The target was all-trans-phytoene synthase from Pseudomonadota.

Target sequence: MAIVDGMEMDVPQDIRAPDLATLDLYCDRVASAVGRLSVRVFGLPRDDGILLAHHLGRALQLTNILRDVDEDADLGRLYLPREGLLHAGITSTDPLKVVTDPALPKVCASLVARARAHFEKADEVMGRNRRRVVRAPRIMSKYYRAILELLVARGFAAPRAPVRLNKMARIAIVLRYAFI

Starting minibinder sequence: SKYDEFFRRAREGVRRLLERVARGEIRSAEEIMEVLAEIKDKLLEELGMDPEFTAQINAAHAVGVVIALN

Co-folded model of the target and the binder:
């Protein structure tokens, strides 16, 4: 009876410093979208489609988490894993405190390494497939990889300038991989 | 093959597009993507490309539009 009265309006623990398993499950939602794109390009073998969705989806989502850490914190969200926070000596799970902590770059570095490994595996899958069937996911991969490397070059110490590829860099990626 | 011919002609079209950009005749990402669409649509039709290839090229162009205009 009173159960309907209890709205779950508080922020769940799992969207503030989730454990690595929960973060991986969250990343899996993007893998679903990449899988749909792989089917749309036709001719990608089923097993390679699954591997590409797995790796590229995770690489993209980890890049977004790293790019948007301040925007997420302003919304009361923190997608950085609890294990990484504790390893860096960050005991708070308050998003605004975490993103200004001087130890934050150590947490982000482990996610960068994970994202890079996923990009590398995605590249392996795309590289063993015909160019025509992987053109769309390759453009997406190259775009997000370029963003990740700009984030690394900027670094993760507060304050953090926004990262965005300029118009010519975006056009160059499209021209390089869409029709060549 | 017709696929090699498609990309050979596409690269020539892109080269000419880049010359127009360098001369200041084309100044927006929107116009660049419009010219690319014209190039691909013309080549897809003129070379009679199969539906699977057409879908792959159109998917790549659609991703490129999102990235370029984002």
């Amino acid at each position: 009876m009173a159960i309907v009265d209890g709205m779950e309006m508080d922020v769940p623990q799992d969207i503030r410093a989730p454990d690595l398993a929960t973060l991986d499950l969250y990343c899996d939602r993007v893998a679903s979208a990449v899988g749909r794109l792989s089917v749309r390009v036709f001719g990608l073998p089923r097993d390679d489609g699954i591997l590409l969705a797995h790796h590229l989806g995770r690489a993209l989502q980890l890049t977004n988490i790293l790019r948007d850490v301040d925007e997420d914190a302003d919304l009361g969200r923190l997608y950085l894993p609890r294990e990484g926070l504790l390893h860096a000596g960050i005991t708070s799970t308050d998003p605004l405190k975490v993103v200004t902590d001087p130890a934050l770059p150590k947490v982000c570095a482990s996610l960068v390494a994970r994202a890079r490994a996923h990009f590398e595996k995605a590249d392996e899958v795309m590289g063993r497939n015909r160019r025509r069937v992987v053109r769309a996911p390759r453009i997406m991969s190259k775009y997000y990889r370029a963003i990740l490397e700009l984030l690394v070059a900027r670094g993760f110490a507060a304050p953090r300038a926004p990262v965005r590829l300029n118009k010519m860099a975006r056009i160059a990626i499209v021209l390089r991989y869409a029709f060549i | 093959s017709k696929y090699d011919e498609f990309f050979r002609r596409a690269r020539e079209g892109v080269r000419r597009l880049l010359e127009r950009v360098a001369r200041g005749e084309i100044r927006s990402a929107e116009e660049i993507m419009e010219v690319l669409a014209e190039i691909k649509d013309k080549l897809l039709e003129e070379l009679g490309m199969d539906p699977e290839f057409t879908a792959q090229i159109n998917a790549a162009h659609a991703v490129g539009v999102v990235i370029a205009l984002n």

Every structure and outcome here was predicted by computation, and none was checked by experiment.

## Design 1: Asn70Asp

We began at the binder's tail, where Asn70 hydrogen-bonded to target Tyr143 and, through its backbone, to target Arg164. In the presence of Asn70Asp, predicted binding appeared unaffected. Aspartate kept the bond to Tyr143 but not to Arg164, suggesting that the latter mattered little. The starting design remained our reference.

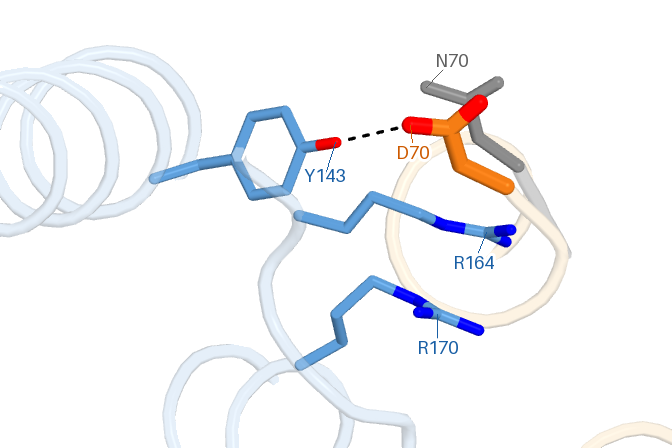
Asn70Asp beside target Tyr143, Arg164 and Arg170, with the old side chain gray, the new one orange and the target's residues blue. Dashes in these pictures mark polar contacts in a single prediction; some don't hold up in repeat predictions, and the text doesn't count them.

## Design 2: Ile67Ser

Ile67, in the binder's third helix, lay against target Ile139, Tyr143 and Arg170, and its backbone hydrogen-bonded to that arginine. The modelled interaction of the Ile67Ser variant lost a great deal of strength against the reference. No reliable pose emerged. A small, polar serine probably could not cover this largely hydrophobic patch.

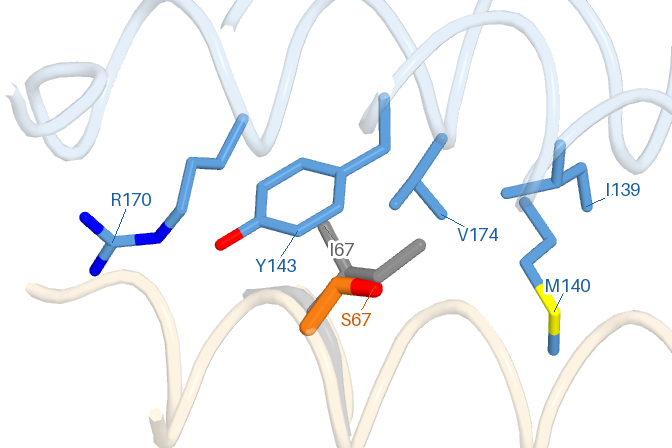
Ile67Ser laid onto the earlier design's pose, with target Ile139, Met140, Tyr143, Arg170 and Val174.

## Design 3: Val63Tyr

One turn back along that helix, Val63 rested on target Ile139. The predicted verdict on Val63Tyr was sharply reduced binding. The binder could not be placed with confidence, perhaps because the aromatic ring needed more room than the site offered.

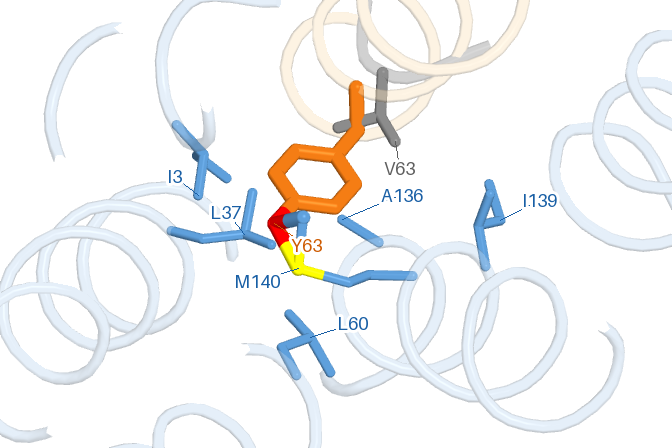
Val63Tyr among target residues including Ala136, Ile139 and Met140.

## Design 4: Val63Ile

The same valine, against target Ile139, next became isoleucine. The computed grip of the Val63Ile variant loosened, though less than with tyrosine. Again the pose was uncertain. Isoleucine keeps valine's branched, hydrophobic character and adds just one carbon, so the likely problem was a tight fit.

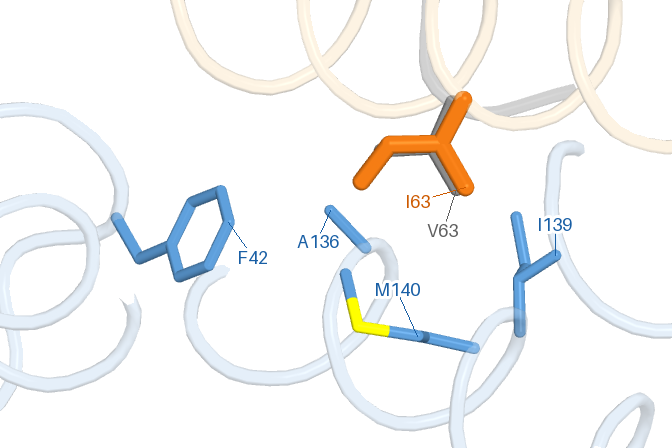
Val63Ile with target Phe42, Ala136, Ile139 and Met140.

## Design 5: Ala68Val

Near the end of the third helix, Ala68 made a backbone hydrogen bond to target Arg170. Consider Ala68Val, which was predicted to improve binding greatly. Valine nestled against target Arg170 and Ile171, and that hydrogen bond disappeared. Binder Met33 also left target Val174, and binder Ile67 stopped packing against Arg170. Burying more nonpolar surface, including the arginine's hydrocarbon stem, apparently outweighed those losses. This became the reference.

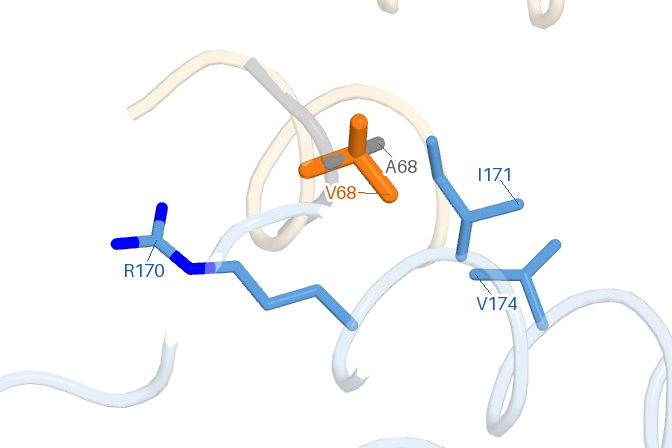
Ala68Val with target Arg170, Ile171 and Val174.

## Design 6: Arg11Leu, Leu36Phe and Val63Glu

These edits spanned the binder's helices. Arg11 in the first touched target Ile180, Leu36 in the second met target Leu175 and Phe179, and Val63 now contacted target Ile139 and Met140. In the presence of all three edits, predicted binding appeared greatly diminished. There was no dependable pose. A charge at the sensitive, hydrophobic position 63 was a plausible cause, but no edit could be singled out.

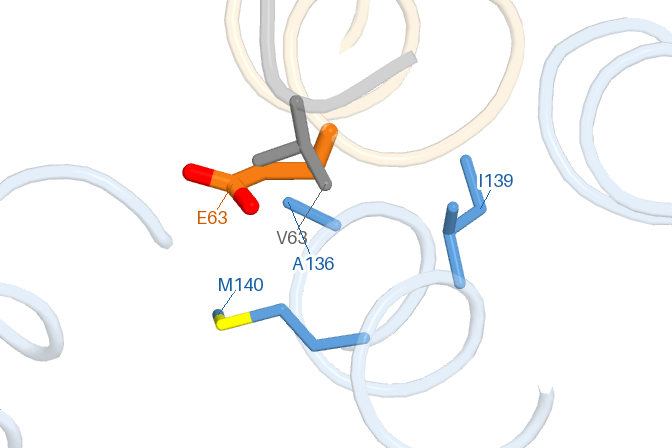
Val63Glu laid onto the earlier design's pose, with target Ala136, Ile139 and Met140.

## Design 7: Phe7Lys

Phe7, in the binder's first helix, leaned on target Arg135 and Phe179. The modelled interaction of the Phe7Lys variant gained strength over the reference. Lysine lay against target Ile180 instead, while binder Ile57 took up contact with Arg135 and Phe179. Target Arg132 lost its contacts with binder Gln56 but gained a hydrogen bond from binder Tyr3. Removing the ring may have let the third helix settle closer. We carried Phe7Lys forward alongside Ala68Val.

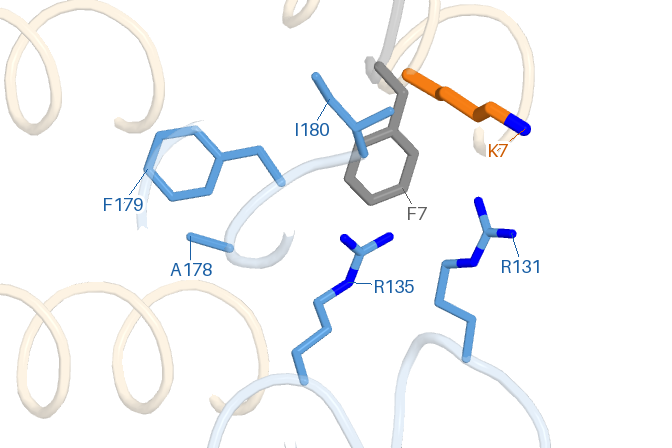
Phe7Lys with target Arg131, Arg135, Ala178, Phe179 and Ile180.

## Design 8: Gln56Tyr

In the third helix, Gln56 hydrogen-bonded to the backbone of target Phe42 and touched target Val133. The predicted verdict on Gln56Tyr was essentially unchanged binding. Tyrosine preserved both interactions and added packing against target Phe42 and Arg132. The site evidently had room for a ring, but the extra contact bought nothing, and the reference stood.

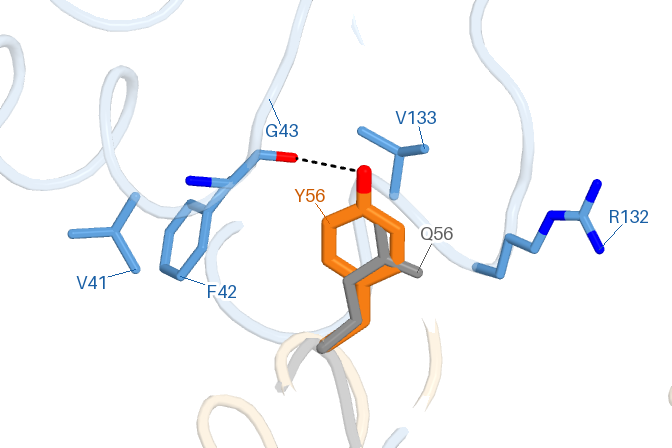
Gln56Tyr with target Val41, Phe42, Gly43, Arg132 and Val133.

## Design 9: Glu52Ser

Glu52, near the start of the third helix, only grazed target Gly43. The computed grip of the Glu52Ser variant loosened dramatically. No trustworthy pose was found, and so faint a contact does not explain the loss. Glutamate may have helped stabilize the helix or complemented the arginine-rich target surface.

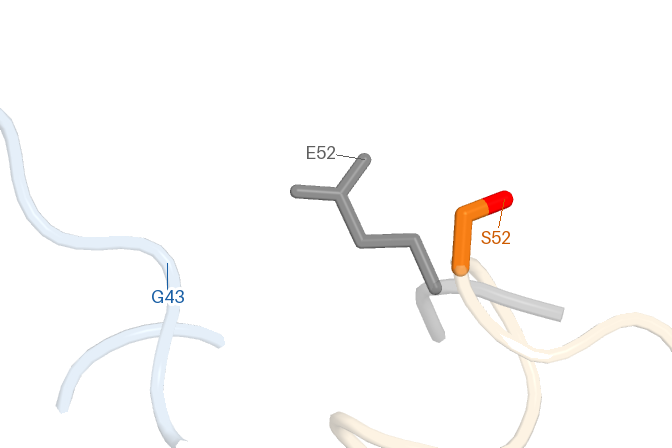
Glu52Ser beside target Gly43.

## Design 10: Phe6Ala

In the first helix, Phe6 just brushed target Phe179. Consider Phe6Ala, which was predicted to worsen binding severely. Alanine made no lasting target contact, and the interface shifted. Binder Tyr3 left target Arg132, and binder Val14 left target Leu175. Binder Asp50 and Gln56 formed a salt bridge and a hydrogen bond, respectively, with Arg132, and binder Ala60 met target Ala136, without making up the loss. The ring may have been bracing the binder's own helices.

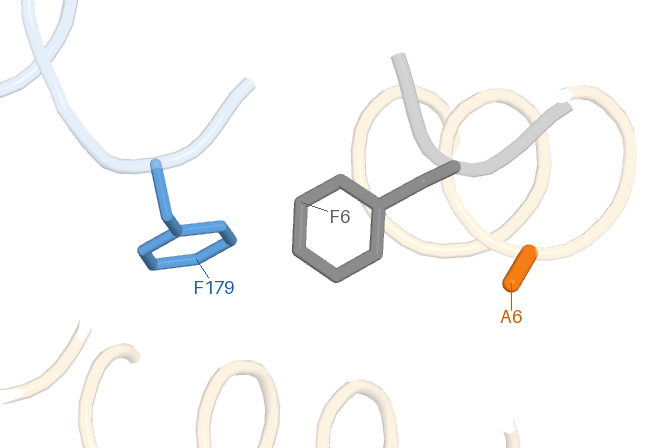
Phe6Ala beside target Phe179.

## Design 11: Ala60Glu

Midway along the third helix, Ala60 sat against target Arg135 and Ala178. In the presence of Ala60Glu, predicted binding appeared much diminished. The complex had no well-defined pose. Despite the neighboring arginine, a longer, charged side chain was probably hard to bury where the two proteins came so close.

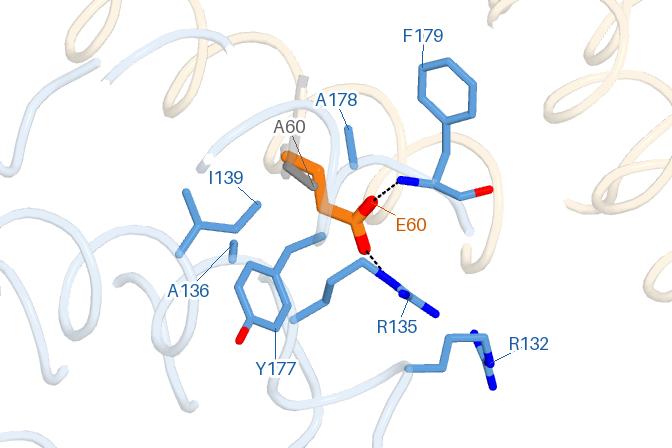
Ala60Glu among target residues including Arg132, Arg135, Ala136, Ala178 and Phe179.

## Design 12: Val14Ile, Leu17Met and Val66Asn

In the first helix, Val14 pressed on target Leu175 and Leu17 skimmed it, while Val66 in the third had no persistent target contact. The modelled interaction of this triple variant gained strength over the reference. Each new residue kept its predecessor's contact pattern, and binder Tyr3 lost its hydrogen bond to target Arg132, so the contacts did not explain the gain. A snugger hydrophobic fit around Leu175 was possible, but no edit could be credited alone. All three entered the reference.

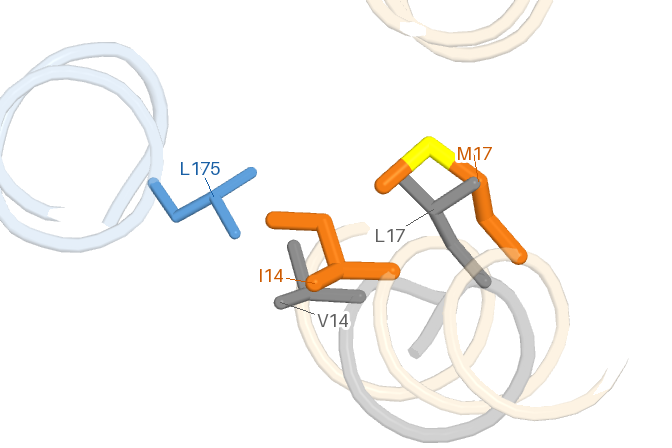
Val14Ile and Leu17Met beside target Leu175.

## Design 13: Arg11Ile

We returned to binder Arg11, which lay against target Ile180. The predicted verdict on Arg11Ile was about the same binding. Isoleucine maintained that contact, although binder Leu18 slipped off target Leu175. Position 11 seemed to need nonpolar contact more than charge, and arginine's stem already supplied it. We kept the arginine.

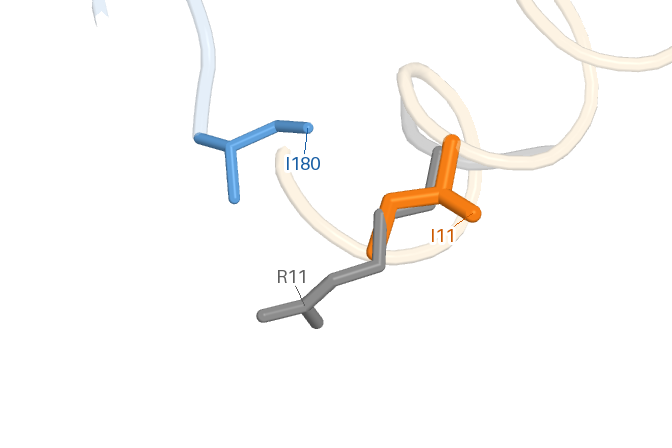
Arg11Ile beside target Ile180.

## Design 14: Ala29Met

At the start of the binder's second helix, Ala29 lightly touched target Lys167 and Ile171. The computed grip of the Ala29Met variant loosened. Methionine made fuller contact with both residues, so the contacts alone did not account for the result. Restraining a long, flexible side chain at the rim may have cost more than it returned.

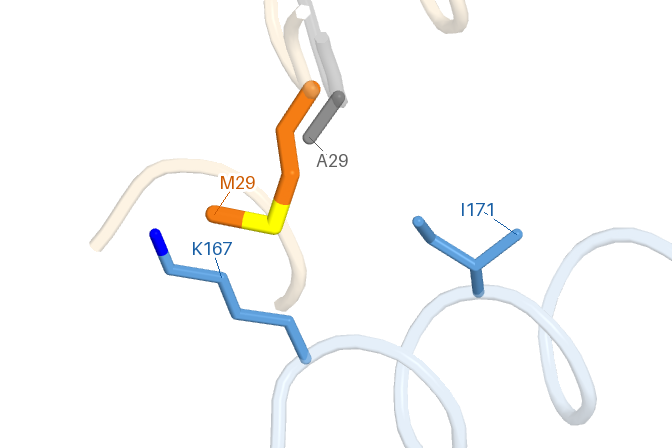
Ala29Met with target Lys167 and Ile171.

## Design 15: Ala10Glu, Glu52His and Phe53Asn

Each of these binder residues made only glancing contact: Ala10 with target Phe179, Glu52 with target Phe42 and Gly43, and Phe53 with target Arg132 and Arg135. Consider the three edits together, which were predicted to worsen binding drastically. No convincing pose remained. Losing Glu52 had been costly before and might have sufficed, but polar residues at positions 10 and 53 could also have disturbed the binder's packing.

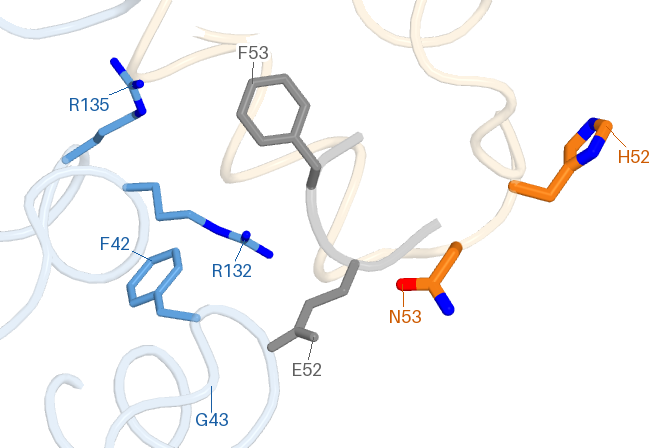
Glu52His and Phe53Asn laid onto the earlier design's pose, with target Phe42, Gly43, Arg132 and Arg135.

## Design 16: Leu36Ile, Gln56Asp and Ala60Trp

Binder Leu36 rested on target Leu175 and Phe179, Gln56 engaged target Phe42 and Val133, and Ala60 met target Arg135 and Ala178. In the presence of these edits, predicted binding appeared diminished. Ile36 scarcely reached Leu175, and Asp56 gave up the hydrogen bond to Phe42, touching target Arg132 instead. Trp60 spread over target Arg135, Ile139, Val174 and Ala178, and hydrogen-bonded to the backbone of Val174.

Elsewhere, binder Ala10 and Ala29 gained packing and Arg11 traded target Ile180 for a hydrogen bond to the backbone of target Phe179, while binder Leu18 and Lys40 lost their contacts. Tryptophan may have wedged the surfaces out of register, though the edits' effects could not be separated.

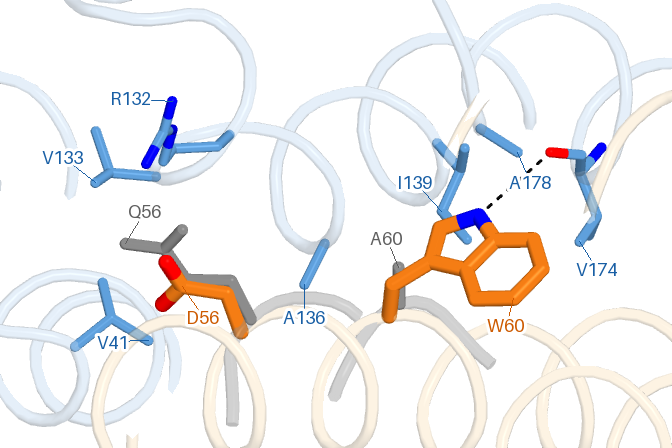
Ala60Trp and Gln56Asp among target residues including Arg132, Val133, Ile139, Val174 and Ala178.

## What the predictions favored

The best was design 12, carrying Phe7Lys, Val14Ile, Leu17Met, Val66Asn and Ala68Val. Its interface was modelled with confidence, and its predicted binding was far better than at the start.

Final sequence: SKYDEFKRRAREGIRRMLERVARGEIRSAEEIMEVLAEIKDKLLEELGMDPEFTAQINAAHAVGVNIVLN

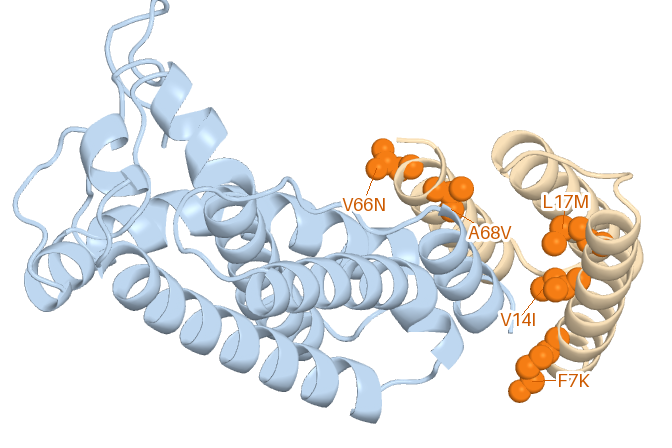
The final complex, with the target pale blue, the binder pale orange and side chains that differ from the start as orange spheres.

The predictions favored a closely fitted, mostly hydrophobic third helix. That meant valine at binder position 63 against target Ile139 and Met140, isoleucine at 67 against target Tyr143 and Val174, and valine at 68 against target Arg170 and Ile171. Position 60 did best as alanine, while 56 accepted glutamine or tyrosine, both able to bond to the backbone of target Phe42.

Around that helix, binder Ile14, Leu18, Ile32 and Leu36 covered the target's hydrophobic stretch of Ile171, Leu175 and Phe179. Lysine was preferred to phenylalanine at binder position 7, apparently leaving Phe179 accessible to binder Ile57, and either arginine or isoleucine served at 11.

The predictions argued against enlarging binder positions 29 or 63, placing a charge at 60, or making 67 small and polar. They also favored keeping binder Phe6 and Glu52, which mattered far more than their faint contacts with the target suggested.